Scientist: The target is single-stranded DNA-binding protein from Nitrospira.

Target sequence: MTYAHVELVGRVATTPVCAAVGARRVTNLRVAIDRPIQATRPGHTPPLFLSVCIWDHALDHQLPSLTKGQTVKVTGRLDTRTSAHTGLTYTHVVTDHIELMPPEVHRRAA

Starting nanobody, numbered sequentially rather than by an antibody scheme: QVQLQESGGGLVQAGGSLRLSCAASGHTISGYDMGWFRQAPGKEREFVGAIFSRGGDTSYADSVKDRFTISRDNAKNTVYLEMNNLKPEDTAVYYCAAIQDYAPAFLLADGYDYWGQGTQVTVSS

Folding the sequences together gives this model.
Amino acid sequence: MTYAHVELVGRVATTPVCAAVGARRVTNLRVAIDRPIQATRPGHTPPLFLSVCIWDHALDHQLPSLTKGQTVKVTGRLDTRTSAHTGLTYTHVVTDHIELMPPEVHRRAA
Amino acid sequence: QVQLQESGGGLVQAGGSLRLSCAASGHTISGYDMGWFRQAPGKEREFVGAIFSRGGDTSYADSVKDRFTISRDNAKNTVYLEMNNLKPEDTAVYYCAAIQDYAPAFLLADGYDYWGQGTQVTVSS
């Protein structure tokens, strides 16, 4: 058996959308992950964006409602699909665990 | 190659009902997850509900749950959105969308491959 497992730390980039599917709830959102400085070129360095799917069993009950701008750590399975119509590939994470991370404290350096 | 066309929109009084249709052509919809989205002027396109290709499961935004019902008629290659107890807040252009048998991000509009042109629903108070 093969699989792709991922751990990421990034910012919630979209307002999370949540809905019920039967007796369960699912939340979809995007996470933005900054690219390393040495791996980027000026003018061509957008963040890496990943779609994240969170089922209710993956949420810690102590975790407050997710909102845009929060820093999160997500672990889970990586999956992709390629549109048969456009040829574009969409990448997403099916979450096993998500937790809030404190934001990086950059004010100390000033 | 799936082409989608919404119909059934119009003006309706608050508390009223309306049924939207999404007719598909080019391919059968039996292998597609089908979603409904809406966009009010000056707002982003938002999820309304979806019906999945397997099992006939459905999902609805909290704002429309228990008022809206999605159904599928594979023989007519059509998906329906039945809207009851309509409110002025439901005023929007409603769009039908499709993605082939895979919708882990079905709440996000950019996860869908095919889109209709939209049909206007206006709910007056």
């Amino acid at each position: 058996m093969t699989y792709a497992h991922v751990e990421l730390v990034g910012r919630v980039a979209t307002t999370p959308v949540c809905a019920a599917v039967g007796a369960r709830r699912v939340t979809n959102l995007r996470v933005a992950i900054d690219r390393p400085i040495q791996a980027t070129r000026p003018g061509h360095t957008p963040p890496l964006f990943l779609s994240v799917c969170i089922w209710d069993h993956a949420l810690d009950h102590q975790l407050p409602s997710l909102t845009k701008g929060q820093t999160v750590k997500v672990t889970g399975r990586l999956d992709t699909r390629t549109s048969a119509h456009t040829g574009l590939t969409y990448t997403h994470v099916v979450t096993d665990h998500i937790e809030l991370m404190p934001p990086e404290v950059h004010r100390r350096a000033a | 190659q799936v082409q989608l066309q919404e119909s059934g929109g119009g003006l309706v009084q608050a508390g009223g009902s309306l049924r939207l249709s999404c007719a598909a052509s080019g391919h059968t919809i039996s292998g597609y997850d089908m979603g409904w989205f809406r966009q009010a002027p000056g707002k982003e396109r938002e999820f309304v509900g979806a019906i999945f290709s397997r099992g006939g499961d459905t999902s609805y935004a909290d704002s429309v749950k228990d008022r809206f019902t999605i159904s599928r008629d594979n023989a007519k290659n059509t998906v329906y959105l039945e809207m009851n107890n309509l409110k002025p807040e439901d005023t929007a252009v409603y769009y039908c969308a499709a993605i082939q048998d895979y919708a882990p991000a079905f709440l996000l509009a950019d996860g869908y491959d095919y889109w209709g042109q939209g049909t206007q629903v206006t709910v007056s108070s």

Every structure and outcome here is a computed prediction, not a measurement.

The first trial changes binder leucine 108 to phenylalanine, in the CDR3 loop. The leucine rests against the target's Asn28, Leu29 and Arg30. What happens?

Colleague: The variant is less likely to bind, by the model, so the starting design stays. No reliable pose emerges, leaving no contacts to explain why.

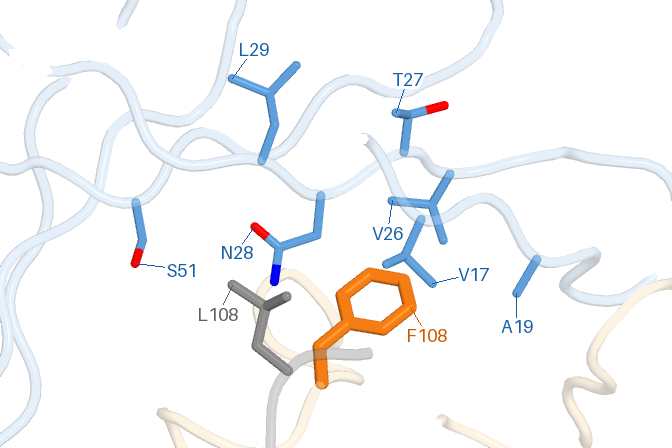
Binder leucine 108 to phenylalanine near target Asn28, Leu29 and Ser51, with the old side chain gray, the new one orange and target residues blue. These views use one predicted model apiece and draw its polar contacts as dashes; some don't hold up in repeat predictions, and the text doesn't count them.

Scientist: What about binder leucine 107 to alanine? It touches target Val17, Cys18, Ala19, Val26, Thr27 and Asn28, and its backbone hydrogen-bonds to Asn28.

Colleague: Predicted binding becomes less likely. Alanine keeps the hydrogen bond but reaches only Val17 and Asn28, probably too short to cover these largely nonpolar strands.

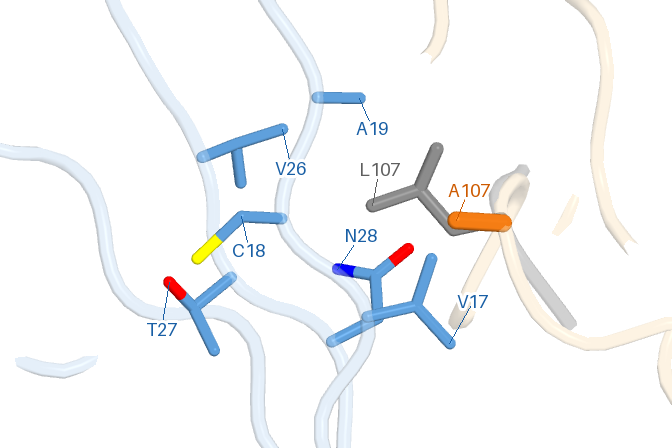
Binder leucine 107 to alanine, with target Val17, Ala19, Val26 and Asn28.

Scientist: Next come binder phenylalanine 106 to threonine, glycine 111 to aspartate and tyrosine 114 to serine. On the target, the phenylalanine contacts Val21, Val26 and Asn28, the glycine grazes Arg81, and the tyrosine meets His85.

Colleague: The model rates this less likely to bind and cannot place it confidently. Losing two aromatic rings may matter, but the effects cannot be separated.

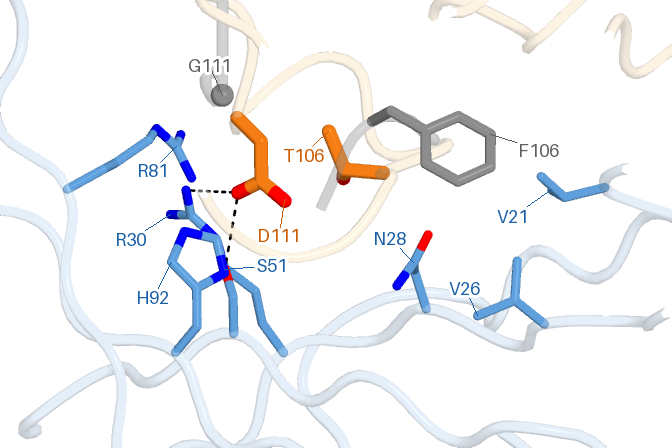
Binder glycine 111 to aspartate and phenylalanine 106 to threonine, with target Val21, Val26 and Arg81.

Scientist: And binder tyrosine 102 to leucine with leucine 107 to glycine? The tyrosine lies against target Arg81, while the leucine covers the strands around Val17 and Val26.

Colleague: That pair is less likely to bind, by the model, and its pose is uncertain. Glycine plausibly removes packing and loosens the loop.

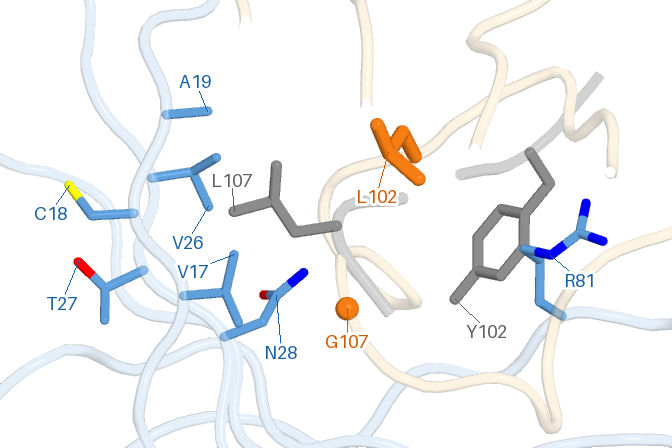
Binder leucine 107 to glycine and tyrosine 102 to leucine, with target Val17, Val26 and Arg81.

Scientist: Suppose the binder changes tyrosine 102 to aspartate, leucine 108 to lysine and tyrosine 114 to methionine. These touch target Arg81, Asn28 through Arg30, and His85, respectively.

Colleague: Binding is predicted to be far less likely, with no dependable pose. Lysine near the positive Arg30 is one possible cause.

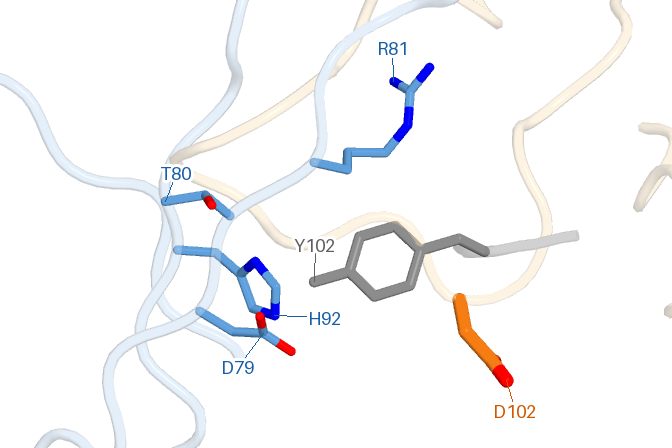
Binder tyrosine 102 to aspartate, overlaid on the earlier pose near target Asp79, Arg81 and His92.

Scientist: How about binder tyrosine 102 to leucine, alanine 105 to aspartate and leucine 108 to phenylalanine? The tyrosine meets target Arg81, the alanine brushes Asn28, and the leucine contacts Asn28 through Arg30.

Colleague: This is more likely to bind, by the model, and all three changes carry forward. Binder Asp105 touches target Ser51 and forms a salt bridge with Arg81. Binder Phe108 keeps the leucine's partners, and Leu102 has no steady contact. Framework residues Tyr60 and Lys65 also engage target Ala20. The charge pairing may help, but no change earns sole credit, and Phe108 on its own is unfavorable in the starting design.

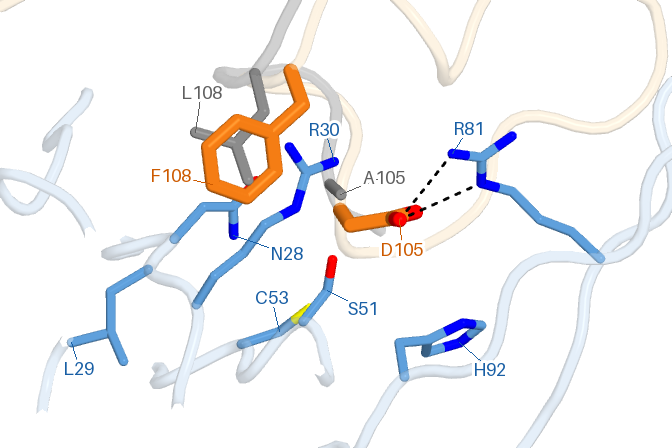
Binder leucine 108 to phenylalanine and alanine 105 to aspartate, with target Asn28, Arg30, Ser51 and Arg81.

Scientist: In this background, what does binder leucine 107 to alanine do? The leucine spans target Val17 through Ala19, Val26 and Asn28.

Colleague: It makes modelled binding far less likely. Alanine retains only Val17 and Asn28, the pose shifts, and binder Tyr60 and Lys65 lose target Ala20. The leucine seems to help seat the whole nanobody.

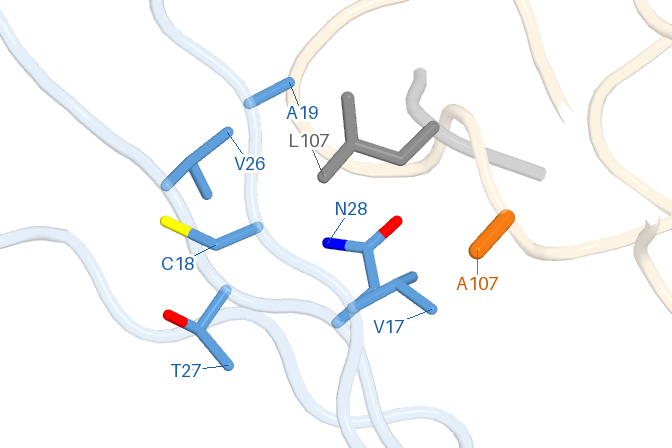
Binder leucine 107 to alanine, with target Val17, Cys18, Ala19 and Val26.

Scientist: Now take binder proline 104 to leucine and leucine 107 to tyrosine. The proline touches target Cys53, His92 and Val94, the leucine covers the Val17 patch, and both backbones bond to Asn28.

Colleague: The model finds this far less likely to bind and settles on no trustworthy pose. Proline may shape the loop, or tyrosine may crowd the patch.

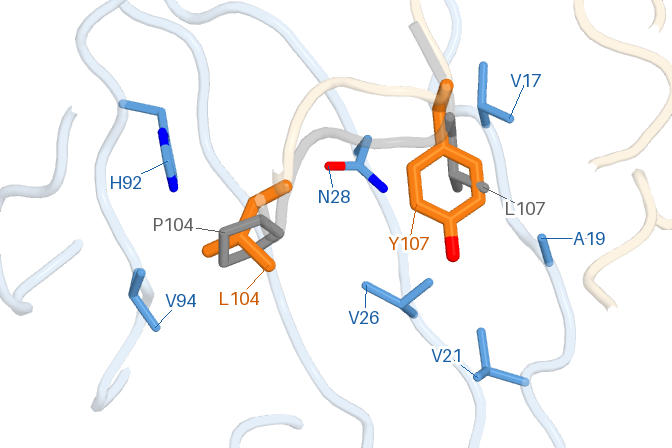
Binder leucine 107 to tyrosine and proline 104 to leucine, with target Val17, Asn28, His92 and Val94.

Scientist: What of binder serine 59 to tryptophan, in CDR2? The serine hydrogen-bonds to the backbone of target Ala20 and touches Val21.

Colleague: It is far less likely to bind, by the model, and lacks a reliable pose. A bulky ring probably cannot fit where the small hydroxyl approaches the target's backbone.

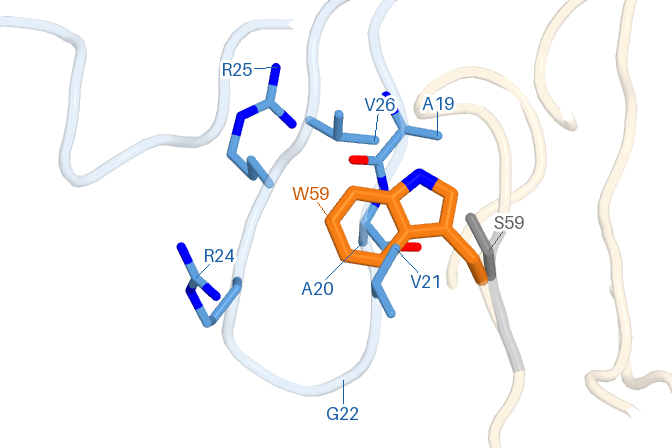
Binder serine 59 to tryptophan, overlaid on the earlier pose near target Ala20 and Val21.

Scientist: Then binder phenylalanine 108 to serine with aspartate 113 to methionine? The ring lies along target Asn28 through Arg30. The aspartate hydrogen-bonds to target Ser83 and the Ala84 backbone, and touches His85.

Colleague: Binding becomes far less likely in the prediction, and the placement is unclear. Lost packing, lost hydrogen bonds or both could be responsible.

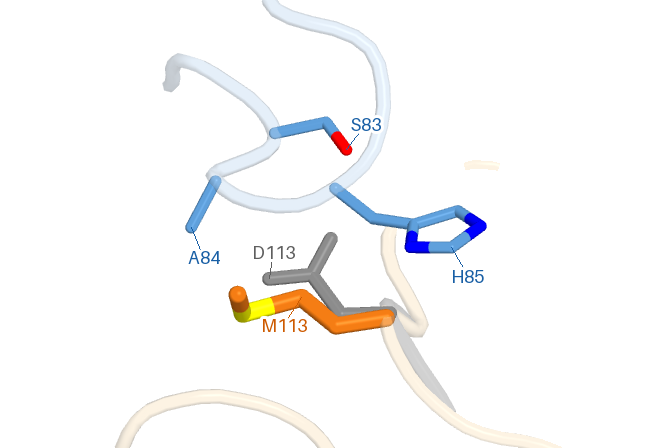
Binder aspartate 113 to methionine, overlaid on the earlier pose near target Ser83, Ala84 and His85.

Scientist: What about binder alanine 103 to glycine and glycine 111 to isoleucine? The alanine rests on target Arg81, which the glycine only skims.

Colleague: The pair is more likely to bind, by the model, and becomes the best design so far. Binder Gly103 hardly reaches Arg81, but Ile111 meets target Tyr90. Binder Pro104 and Phe108 pick up target Trp55 and Ser51, respectively. The added nonpolar packing may outweigh losses such as binder Phe106's backbone bond to target Asn28.

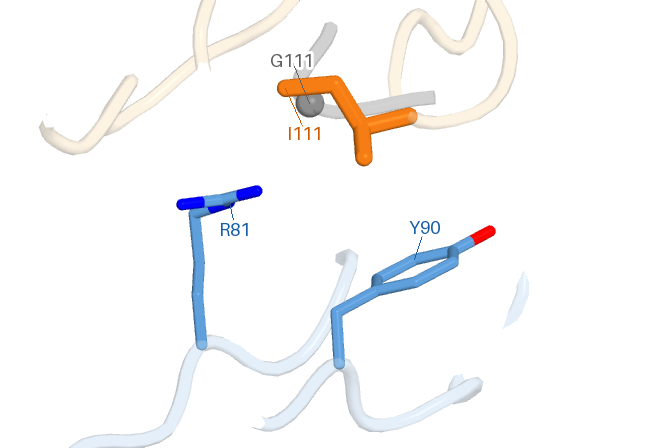
Binder glycine 111 to isoleucine, with target Arg81 and Tyr90.

Scientist: Consider binder aspartate 105 to isoleucine with leucine 107 to glycine. The aspartate pairs with target Arg81 and touches His92, and the leucine covers the Val17 patch.

Colleague: The model judges this less likely to bind. Isoleucine contacts target Ser51, Val52, Cys53 and His92, while glycine keeps only the backbone bond to Asn28. The new packing apparently cannot replace the leucine and the salt bridge.

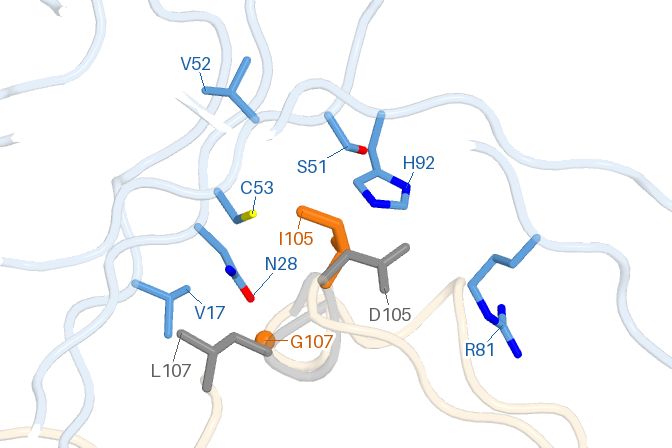
Binder aspartate 105 to isoleucine and leucine 107 to glycine, with target Val17, Asn28, Cys53 and Arg81.

Scientist: And binder leucine 107 to alanine alone, on the best design so far? The leucine still spans target Val17 through Ala19, Val26 and Asn28.

Colleague: Predicted binding is less likely, and the contacts shrink to Val17 and Asn28. The same direction in three backgrounds suggests that the leucine's reach matters.

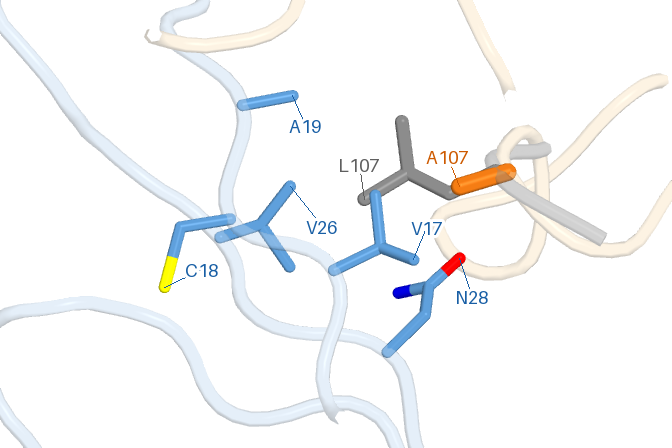
Binder leucine 107 to alanine, with target Val17, Cys18, Ala19, Val26 and Asn28.

Scientist: How does binder isoleucine 99 to alanine fare? At this point the isoleucine just brushes target Arg81.

Colleague: It is more likely to bind, by the model, and the change is kept. Alanine also only brushes Arg81, but the backbone of binder Gln100 now hydrogen-bonds to that arginine. A smaller neighbor may let the loop settle closer.

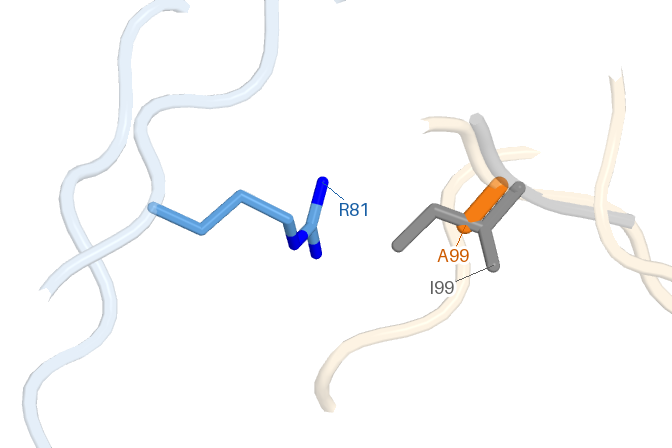
Binder isoleucine 99 to alanine, with target Arg81.

Scientist: Next are binder leucine 107 to valine, aspartate 110 to leucine and isoleucine 111 to valine. On the target, the leucine covers the Val17 patch, the aspartate pairs with Arg30, and the isoleucine touches Tyr90 while its backbone bonds to Arg81.

Colleague: Together they make predicted binding far less likely. Binder Val107 reaches only target Val17 and Asn28. The leucine at 110 loses the salt bridge, and the valine at 111 keeps just Tyr90. These losses probably add up.

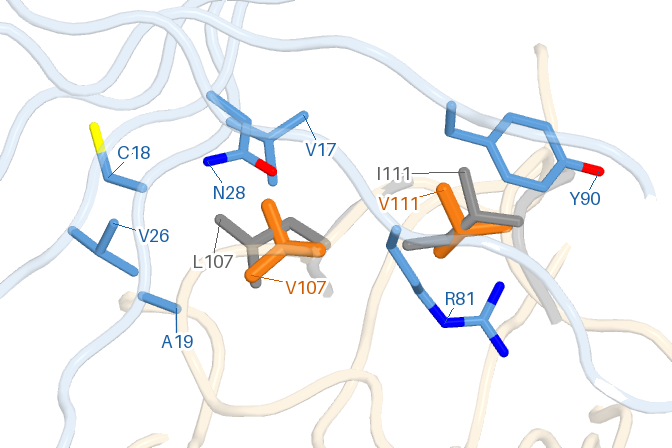
Binder leucine 107 to valine and isoleucine 111 to valine, with target Val17, Asn28, Arg81 and Tyr90.

Scientist: What about binder glycine 103 to alanine, leucine 107 to valine and phenylalanine 108 to aspartate? The glycine has no steady partner, the leucine covers its usual patch, and the ring touches target Asn28 through Arg30 and Ser51.

Colleague: This variant is far less likely to bind, by the model, with no convincing pose. Shrinking two adjacent hydrophobic residues, and giving one a charge, may undo the central packing.

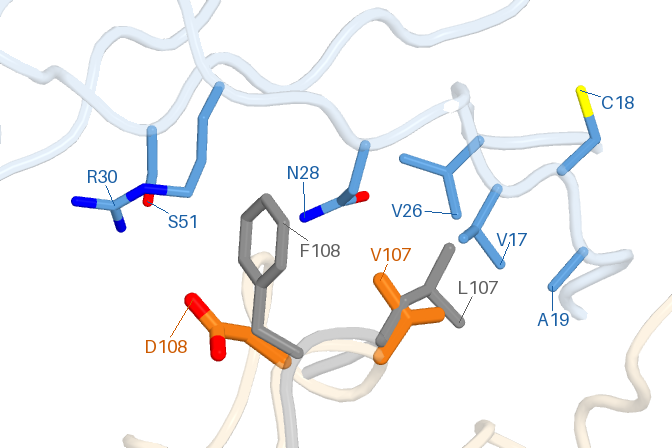
Binder leucine 107 to valine and phenylalanine 108 to aspartate, with target Val17, Asn28, Arg30 and Ser51.

Scientist: And binder phenylalanine 108 to leucine with isoleucine 111 to alanine? The ring has those same partners, and the isoleucine engages target Tyr90 and Arg81.

Colleague: Modelled binding is far less likely. The new leucine touches only target Asn28, and alanine loses Tyr90 and merely grazes Arg81. Binder Leu107 also slips off target Cys18 and Ala19, so the larger side chains may brace the loop.

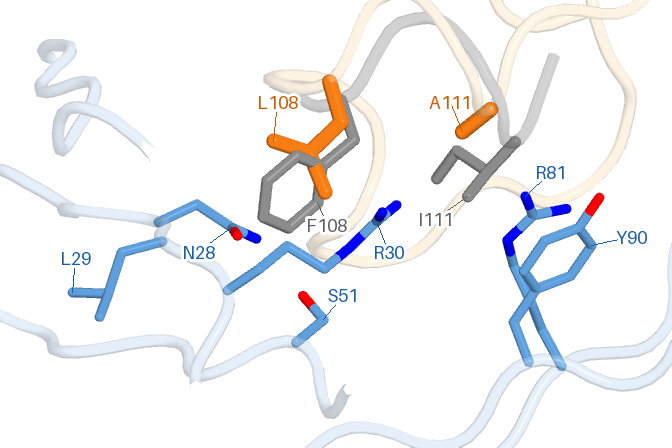
Binder phenylalanine 108 to leucine and isoleucine 111 to alanine, with target Asn28, Arg30, Arg81 and Tyr90.

Scientist: Suppose the binder changes threonine 58 to asparagine, leucine 102 to tyrosine and aspartate 110 to asparagine. The threonine skims target Ala20 through Gly22, the leucine skims Arg81, and the aspartate pairs with Arg30.

Colleague: It is about as likely to bind, by the model, and is not carried forward. The first two positions remain peripheral, while binder Asn110 hydrogen-bonds to target Arg30. That bond may stand in for the salt bridge, though a new bridge from binder Asp33 to target Arg81 could also compensate.

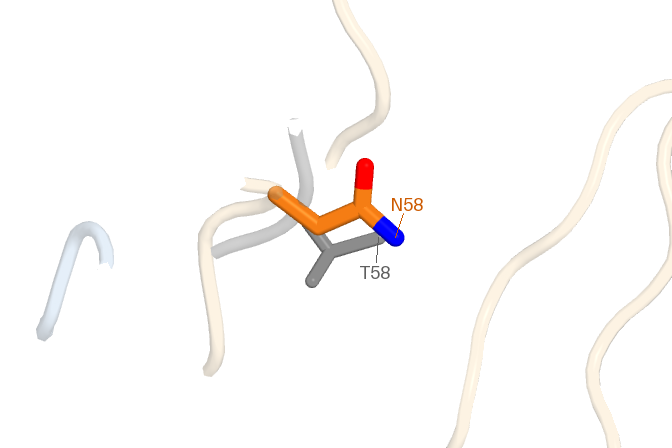
Binder threonine 58 to asparagine, with no target residue near enough to draw.

Scientist: What does binder aspartate 110 to proline do, given the aspartate's salt bridge with target Arg30?

Colleague: The model makes it far less likely to bind. Proline touches target Tyr90 instead, and binder Leu107 loses its backbone bond to target Asn28. Proline probably distorts the loop as well as removing Arg30's polar partner.

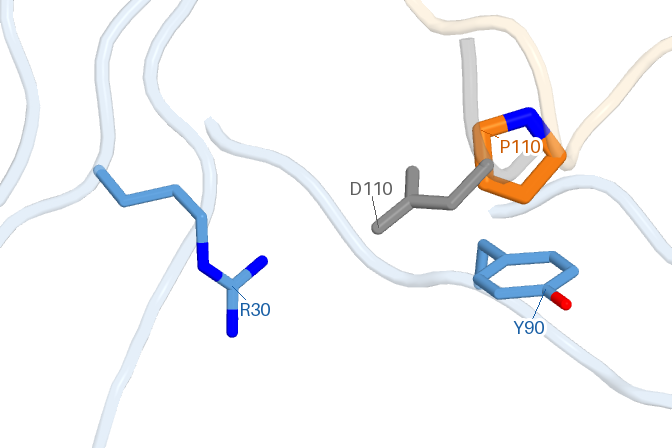
Binder aspartate 110 to proline, with target Arg30 and Tyr90.

Scientist: Which design is best overall?

Colleague: It carries isoleucine 99 to alanine, tyrosine 102 to leucine, alanine 103 to glycine, alanine 105 to aspartate, leucine 108 to phenylalanine and glycine 111 to isoleucine, all in CDR3. By the model, it is far more likely to bind than the starting nanobody, and its interface is confidently predicted.

Final sequence: QVQLQESGGGLVQAGGSLRLSCAASGHTISGYDMGWFRQAPGKEREFVGAIFSRGGDTSYADSVKDRFTISRDNAKNTVYLEMNNLKPEDTAVYYCAAAQDLGPDFLFADIYDYWGQGTQVTVSS

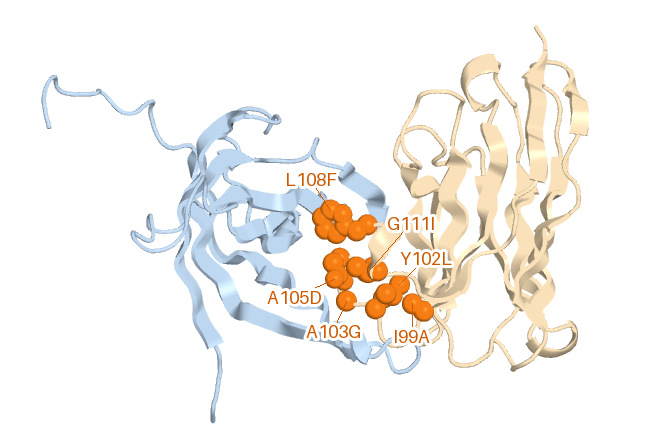
The final complex, with the target pale blue, the binder pale orange and side chains that differ from the start as orange spheres.

Scientist: So what does this target want from a binder?

Colleague: The predictions favor a hydrophobic CDR3 stretch lying across the target's strands, with backbone hydrogen bonds to Asn28. Binder Leu107 has the clearest support, covering target Val17 through Ala19 and Val26. Beside it, Phe106 covers target Val21 and Val26, and Pro104 meets target Cys53, Trp55 and His92. Binder Phe108 along target Asn28 through Arg30, and Ile111 against target Tyr90, are favored in combination with other changes. So is binder Asp105, although its salt bridge is absent from the final model.

Around that core, the predictions favor polar partners. Binder position 110 suits aspartate, or perhaps asparagine, facing target Arg30, and position 59 suits a small serine against the target's Ala20 backbone. Binder Asp113 engages target Arg81 and Ser83, and binder Tyr114 meets target His85, though neither is tested alone. Binder Asp62, never changed, pairs with target Arg25. At binder position 99, alanine is preferred to isoleucine.

The predictions argue against shortening binder Leu107, putting tryptophan at 59 or placing proline at 110. Polar or charged residues at 108 also look best avoided, though that evidence comes only from combined changes.